User: An arginine sits beside a patch of leucine and valine on a helix of my target, the DNA-binding ferritin-like protein (Dps family) from Leifsonia shinshuensis. How does this 75-residue minibinder meet that site?

Target: MPSTNPHAAKHGRLPEPYDTTMRAVLRYVTKTGPSDDARRLRMVDDLADLFAQAAADRTPIHRLLGDPVEFADDFKANYGAESRIVREQRRLVSAVAAVASEEREAAGTPPG

Starting design: MTLVERYEETYDRLVDVYEEAGSERLYLPYNLVADYAEMMYEEYEADPSEEAENDLKQAIRDMRVLIAALEAELA

In silico complex, binder last:
Amino acid sequence: MPSTNPHAAKHGRLPEPYDTTMRAVLRYVTKTGPSDDARRLRMVDDLADLFAQAAADRTPIHRLLGDPVEFADDFKANYGAESRIVREQRRLVSAVAAVASEEREAAGTPPG
Amino acid sequence: MTLVERYEETYDRLVDVYEEAGSERLYLPYNLVADYAEMMYEEYEADPSEEAENDLKQAIRDMRVLIAALEAELA
Repeated sequence: MPSTNPHAAKHGRLPEPYDTTMRAVLRYVTKTGPSDDARRLRMVDDLADLFAQAAADRTPIHRLLGDPVEFADDFKANYGAESRIVREQRRLVSAVAAVASEEREAAGTPPG
Repeated sequence: MTLVERYEETYDRLVDVYEEAGSERLYLPYNLVADYAEMMYEEYEADPSEEAENDLKQAIRDMRVLIAALEAELA
């Protein structure tokens, strides 16, 4: 029985070194990307377009990315993603705010 | 159903719906979403940590979102 899924996927692959590079960036931005379903799909679609254009233009990888982590973080930020550090900072701020609010209510305005 | 079974079922469904829709617009997103899911499956099978489990669950969700988009094109 013929299967078209492997054949269809293979027809869309970019020439090297673009395909390998795109997949590495894909892994990073998807693991650390936004939570919104539509934004995640748009991000993947835009990543594909960006690398397809770079391959067509033969843009050297080092010029395309510069620093790969900075490139990927800047790229995914367009879709509402934030770095893990920023997320953890926000969690810390939120956790302390909740404790502070609880402390004010518990010890706060003595009925008077 | 196990997480691996969910991955396999969803992946097969994505392939089937993509082939039926024949979407030129979603061709590259389809390849990338499927590739990411394969990456997460391989990482989960190699080391089924909590992080790998959560990543594979997200990859399955991403496939389901794409399935819905493809089904909308068939309507």

Reply: That arginine is the target's R40, which pairs with D62 on the binder's third helix. The binder's second helix lays L32 against the target's M22, L26, V44 and A48, and runs past its basic R23, R27 and K31. All structures and binding effects here come from computation, and none is an experimental measurement.

User: Taking the start as the working design, what does the swap Q58M on the third helix do?

Reply: Predicted affinity holds about level. Glutamine and methionine both rest against the target's R40, so the amide seems dispensable here. The swap is not kept.

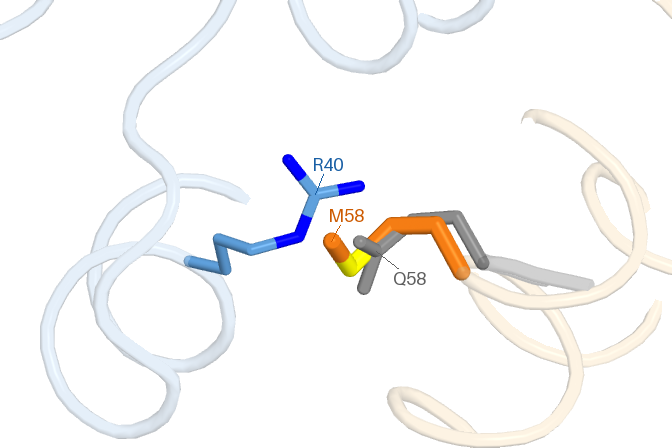
Q58M beside the target's R40, with the old side chain gray, the new one orange and target residues blue. Only one of the repeated predictions is pictured each time, with dashes for its possible hydrogen bonds; only those that persist from model to model count as bonds in the text.

User: What about M40L, on the second helix?

Reply: Predicted affinity falls. Methionine lies against the target's K31, whereas the shorter, branched leucine only grazes R27. The binder shifts, gaining hydrogen bonds to the target's H11 backbone and R23, but its Y36 leaves T30 and K31. Methionine's reach may help hold the original position, and it stays.

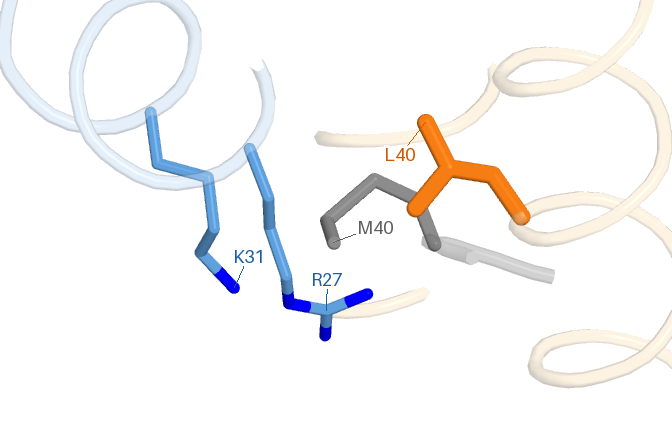
M40L with the target's R27 and K31.

User: And Y36I, one turn away?

Reply: It lowers predicted affinity. Tyrosine spans the target's L26, R27, T30 and K31, while isoleucine reaches only L26, and the binder's M39 also loses R27. A compact side chain probably cannot cover what the ring does, so Y36 remains.

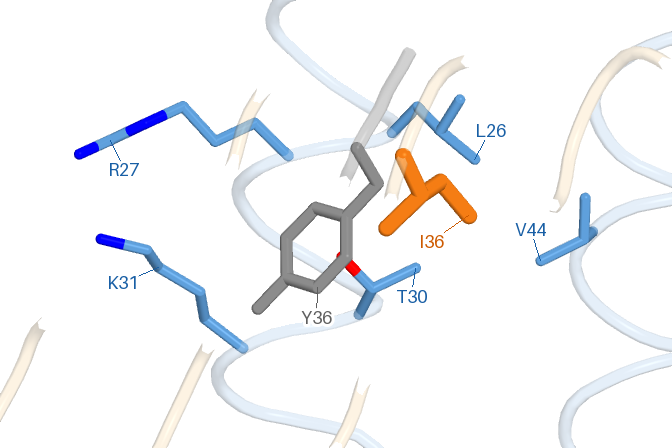
Y36I among the target's L26, R27, T30, K31 and V44.

User: How does D55A on the third helix fare?

Reply: Predicted affinity is essentially unchanged. Alanine gives up the salt bridge to the target's K31 and finds no lasting contact. The bridge appears to add little, perhaps because the binder's E43 also pairs with that lysine. The working design stays as it is.

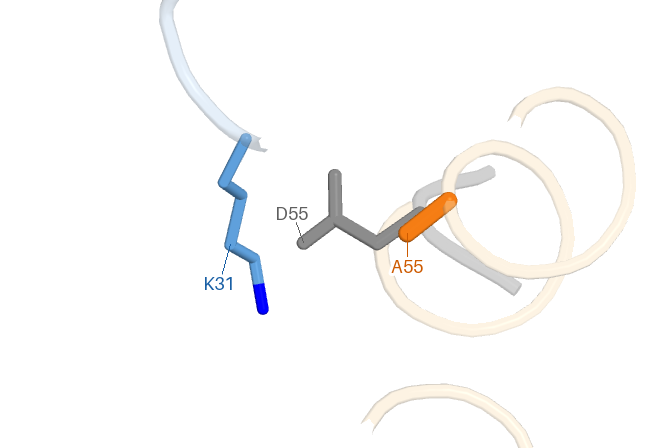
D55A and the target's K31.

User: What happens with D62P?

Reply: Predicted affinity falls sharply, and the swap is dropped. Aspartate pairs with the target's R40, but the proline variant has no reliable placement. Proline removes the charge and tends to disrupt helices, and either could be responsible.

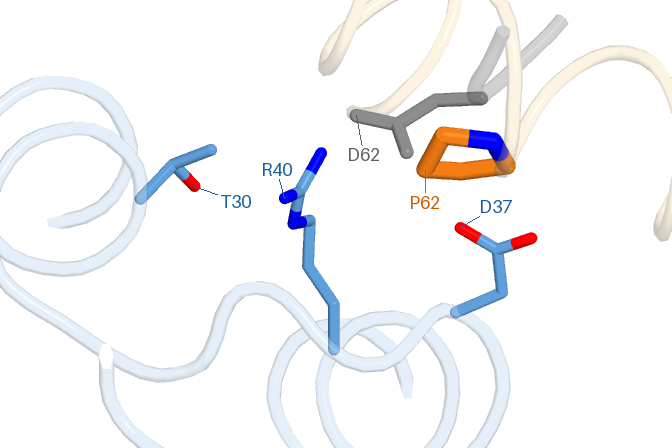
D62P with the target's T30, D37 and R40.

User: And E19D, on the first helix?

Reply: There is no real change in predicted affinity. Neither acid makes steady contact with the target, so shortening this one has little to disturb. E19 is retained.

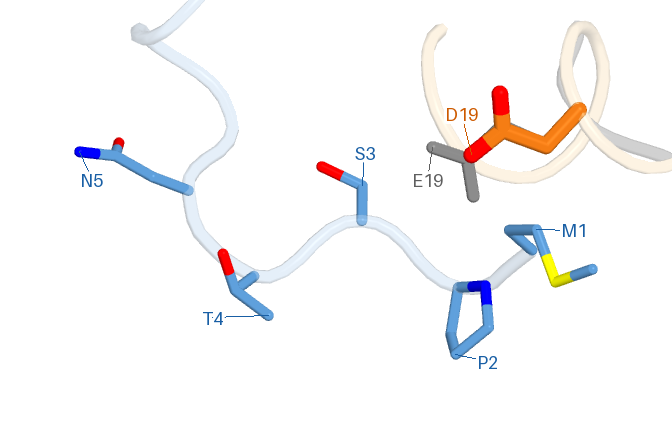
E19D shown with the target's M1 through N5.

User: What does D62E do?

Reply: It brings a large fall in predicted affinity. The variant cannot be placed with confidence, so the fate of the bridge to the target's R40 is unknown. Because glutamate keeps the charge and suits helices, aspartate's shorter reach probably matters. D62 stays.

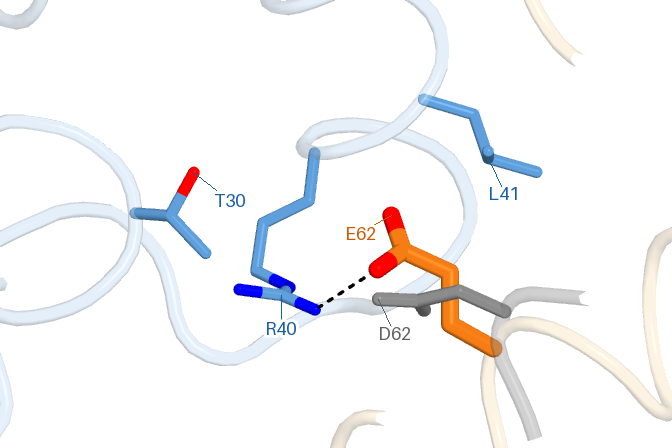
D62E near the target's T30, R40 and L41.

User: How about V65D, further along the third helix?

Reply: Predicted affinity falls steeply, and the swap is discarded. Valine sits against the target's D37, and no dependable arrangement emerges for aspartate. Repulsion between neighboring acids is a plausible cause.

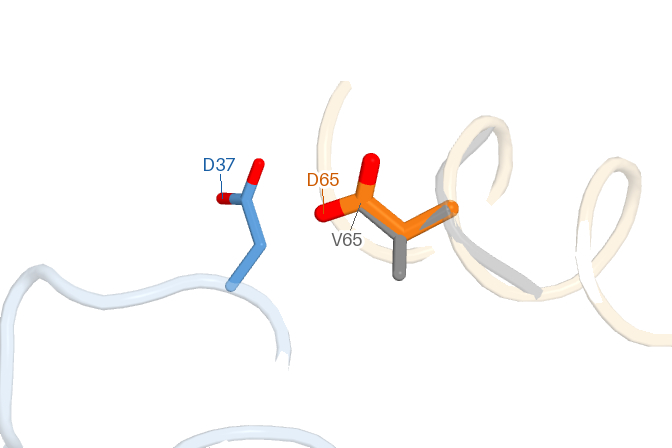
V65D, laid onto the earlier design's pose, beside the target's D37.

User: And V65A at the same position?

Reply: Predicted affinity rises. Where valine presses on the target's D37, alanine just brushes D37 and L41. The binder's L28, P29 and L32 gain contact with the target's M22, A48 and R23 respectively, while some other packing on R23 and K31 is lost. A small, neutral side chain may let the helices settle more comfortably. V65A enters the working design.

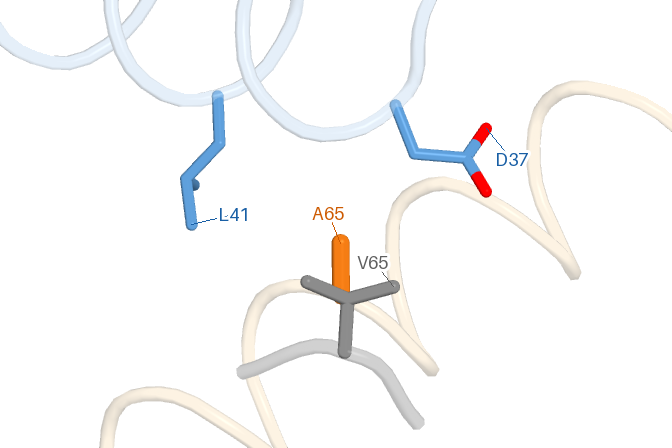
V65A with the target's D37 and L41.

User: What does Q58M do with A65 in place?

Reply: In this round predicted affinity rises. Methionine lies against the target's R40, as glutamine does, but the binder's R61 gains a hydrogen bond to the backbone of the target's S35. The same swap is neutral alongside V65, so its value seems to depend on the fit that alanine allows. It is carried forward.

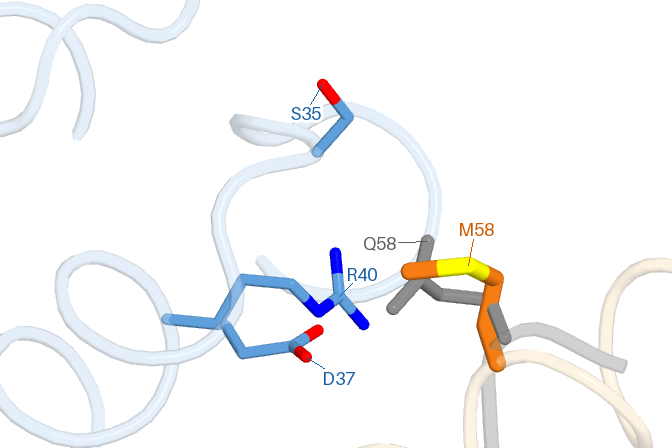
Q58M with the target's S35, D37 and R40.

User: How does D62L turn out?

Reply: Predicted affinity falls. Leucine touches the target's R40 and L41 but cannot form the salt bridge. The binder's R61 loses its bond to S35 and ends up near R40, a like charge. Aspartate may be balancing these arginines, and it is kept.

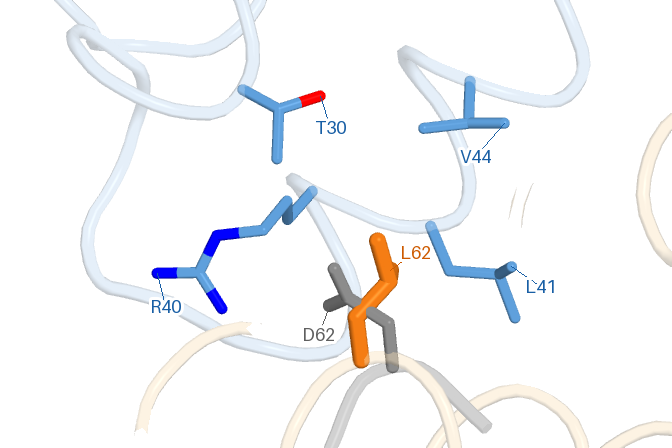
D62L among the target's T30, R40, L41 and V44.

User: What about D35V, on the second helix?

Reply: A fall in predicted affinity follows. The salt bridge to the target's R23 gives way to nonpolar contact with R23 and L26, and the binder moves. Its R25 loses a bridge to the target's D45, its L28 leaves L14 and M22, and its D62 approaches the like-charged D37. The aspartate probably helps align the helix, so it remains.

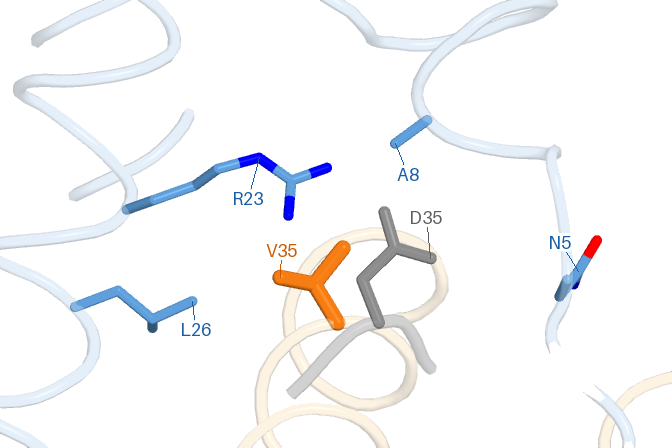
D35V with the target's N5, A8, R23 and L26.

User: And Y36F?

Reply: Predicted affinity falls a long way. Tyrosine in the working design rests on the target's R27 and T30, while phenylalanine meets T30 and K31. The binder shifts, and its L28 loses the target's M22. The hydroxyl seems important, though no hydrogen bond from it appears and the contacts don't explain so large a loss. Y36 stays.

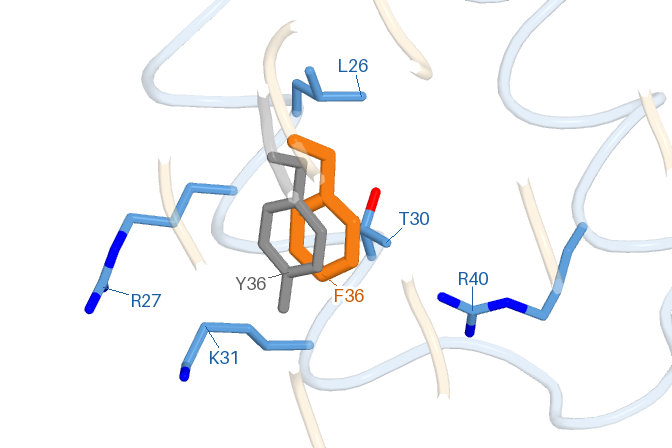
Y36F among the target's L26, R27, T30, K31 and R40.

User: What comes of L28Y/M40W, both on the second helix?

Reply: Together they lower predicted affinity greatly. L28 nestles among the target's G12, L14, M22 and A48, and M40 meets K31, but the variant has no trustworthy placement. Either ring might be too bulky, and this round cannot separate their effects. Neither is adopted.

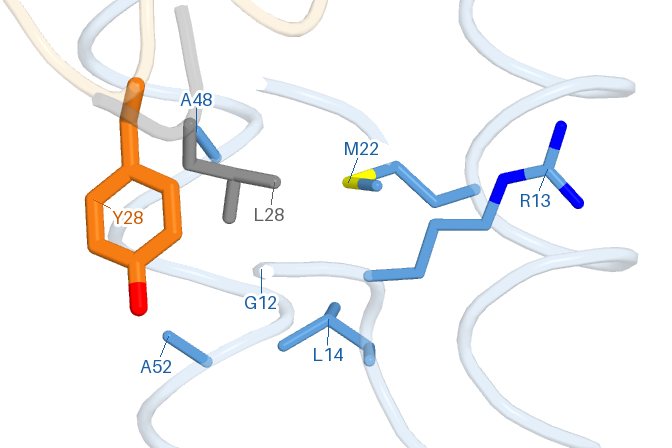
L28Y with the target's G12, R13, L14, M22, A48 and A52.

User: What about N31Q/M39E, on that same helix?

Reply: Predicted affinity rises with this pair. Asparagine simply touches the target's G12, while the longer glutamine hydrogen bonds to the backbone of H11 and G12. Glutamate turns methionine's packing against the target's R27 into a salt bridge. The binder's D35 also gains a bridge to R13 and its A65 settles on L41, although its Y27 lets go of G12. Both swaps look chemically suited, but neither can be credited alone. Both join the working design.

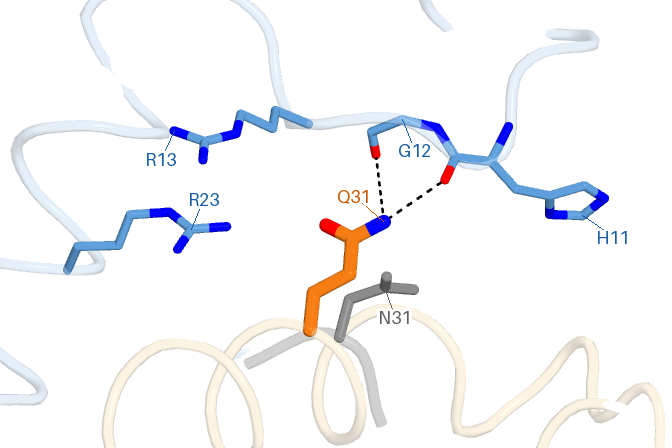
N31Q with the target's H11, G12, R13 and R23.

User: How does V33I, also on the second helix, fare?

Reply: Predicted affinity barely moves. Isoleucine makes fuller contact with the target's V44, which valine only skims, but this brings no evident benefit. V33 is retained.

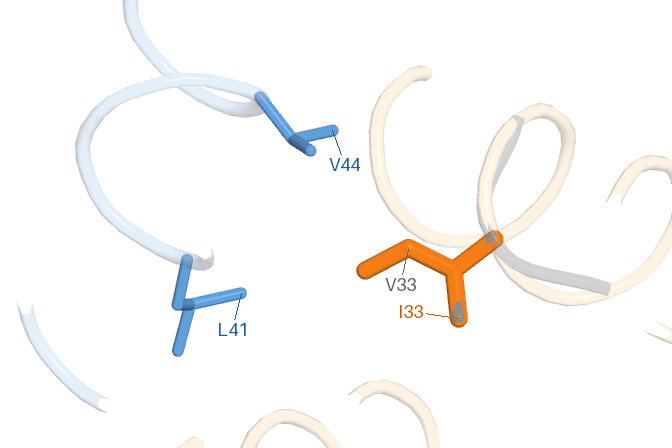
V33I beside the target's L41 and V44.

User: And D55E/M58S, on the third helix?

Reply: Predicted affinity falls heavily. The salt bridge from position 55 to the target's K31 dwindles to a glancing touch. Serine replaces methionine's packing on R40 with a hydrogen bond, and the binder's R61 loses the target's S35. The earlier tolerance of D55A casts suspicion on M58S, but neither swap is tested alone. The pair is set aside.

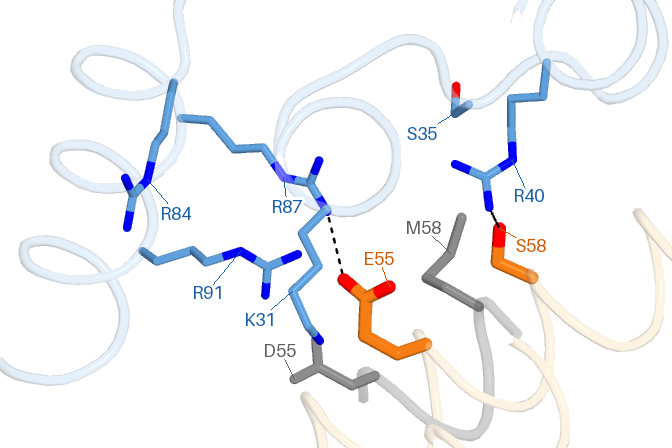
D55E/M58S with target residues including K31, S35 and R40.

User: What does E39Q do?

Reply: It leaves predicted affinity about where it is. Glutamine loses the salt bridge and scarcely reaches the target's R27. That suggests the gain from N31Q/M39E does not require a charge at position 39, though replacing methionine could still contribute. E39 stays.

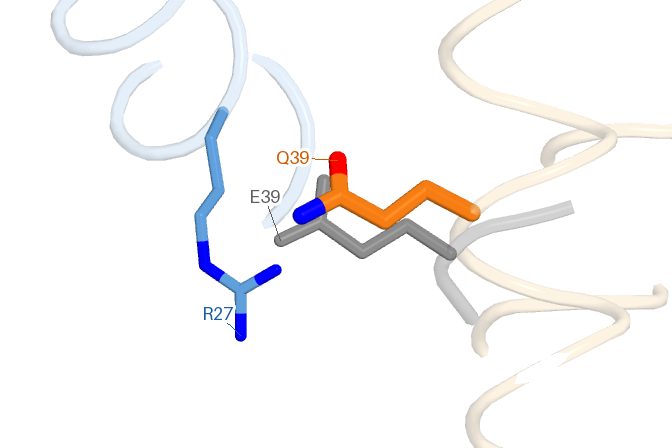
E39Q and the target's R27.

User: And D55S?

Reply: Predicted affinity stays about the same. Serine offers the target's K31 a hydrogen bond in place of the salt bridge, which again appears dispensable. The working design keeps D55.

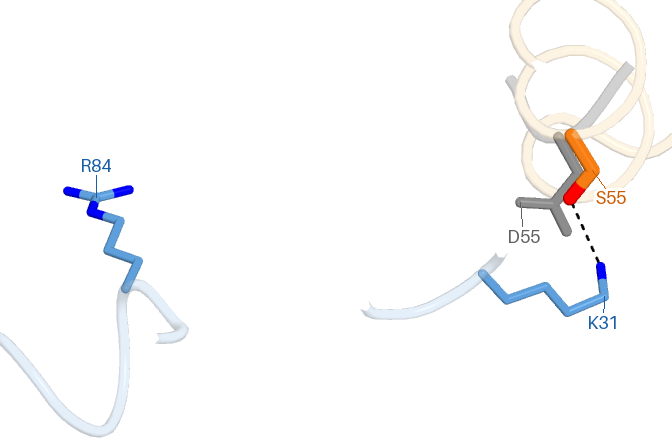
D55S with the target's K31 and R84.

User: Which design comes out best overall?

Reply: It is the one carrying N31Q/M39E/Q58M/V65A. Its predicted affinity is far above that of the start, and its interface is modelled with confidence.

Final design: MTLVERYEETYDRLVDVYEEAGSERLYLPYQLVADYAEEMYEEYEADPSEEAENDLKMAIRDMRALIAALEAELA

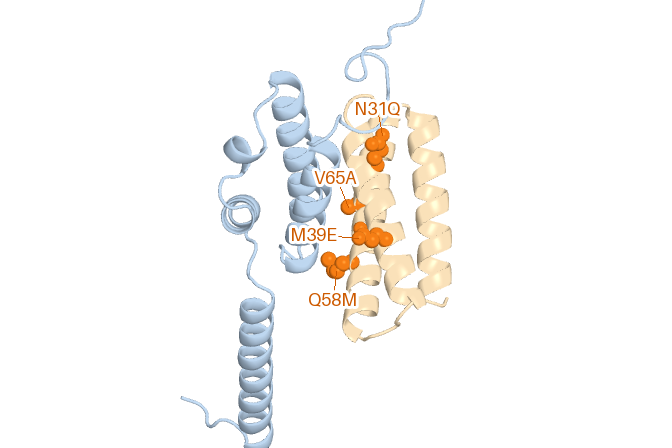
The whole final complex, with the target pale blue, the binder pale orange and the side chains that differ from the start as orange spheres.

User: So what does this target want from a binder?

Reply: The predictions favor a nonpolar center bordered by well-fitted polar groups. On the binder's second helix, L28, P29 and L32 cover the target's patch of L14, M22, L26, V44 and A48, although none of them is varied alone. Around them, the favored choices are tyrosine at 36 against R27 and T30, aspartate at 35 for R13 and R23, and flexible methionine at 40 against K31. Glutamine at 31, reaching the target's loop backbone, is favored in combination with glutamate or glutamine at 39.

On the third helix, the predictions favor aspartate at 62 facing the target's R40, small neutral alanine at 65 by D37 and L41, and, with that alanine present, methionine at 58. Position 55 accepts alanine or serine, and 19 and 33 tolerate conservative swaps.

They argue against an acid at 65, proline or a longer side chain at 62, a nonpolar replacement for D35, and large rings at 28 and 40 together. Even close chemical relatives deserve caution at 36 and 62, where a missing hydroxyl or an extra methylene costs a great deal of predicted affinity.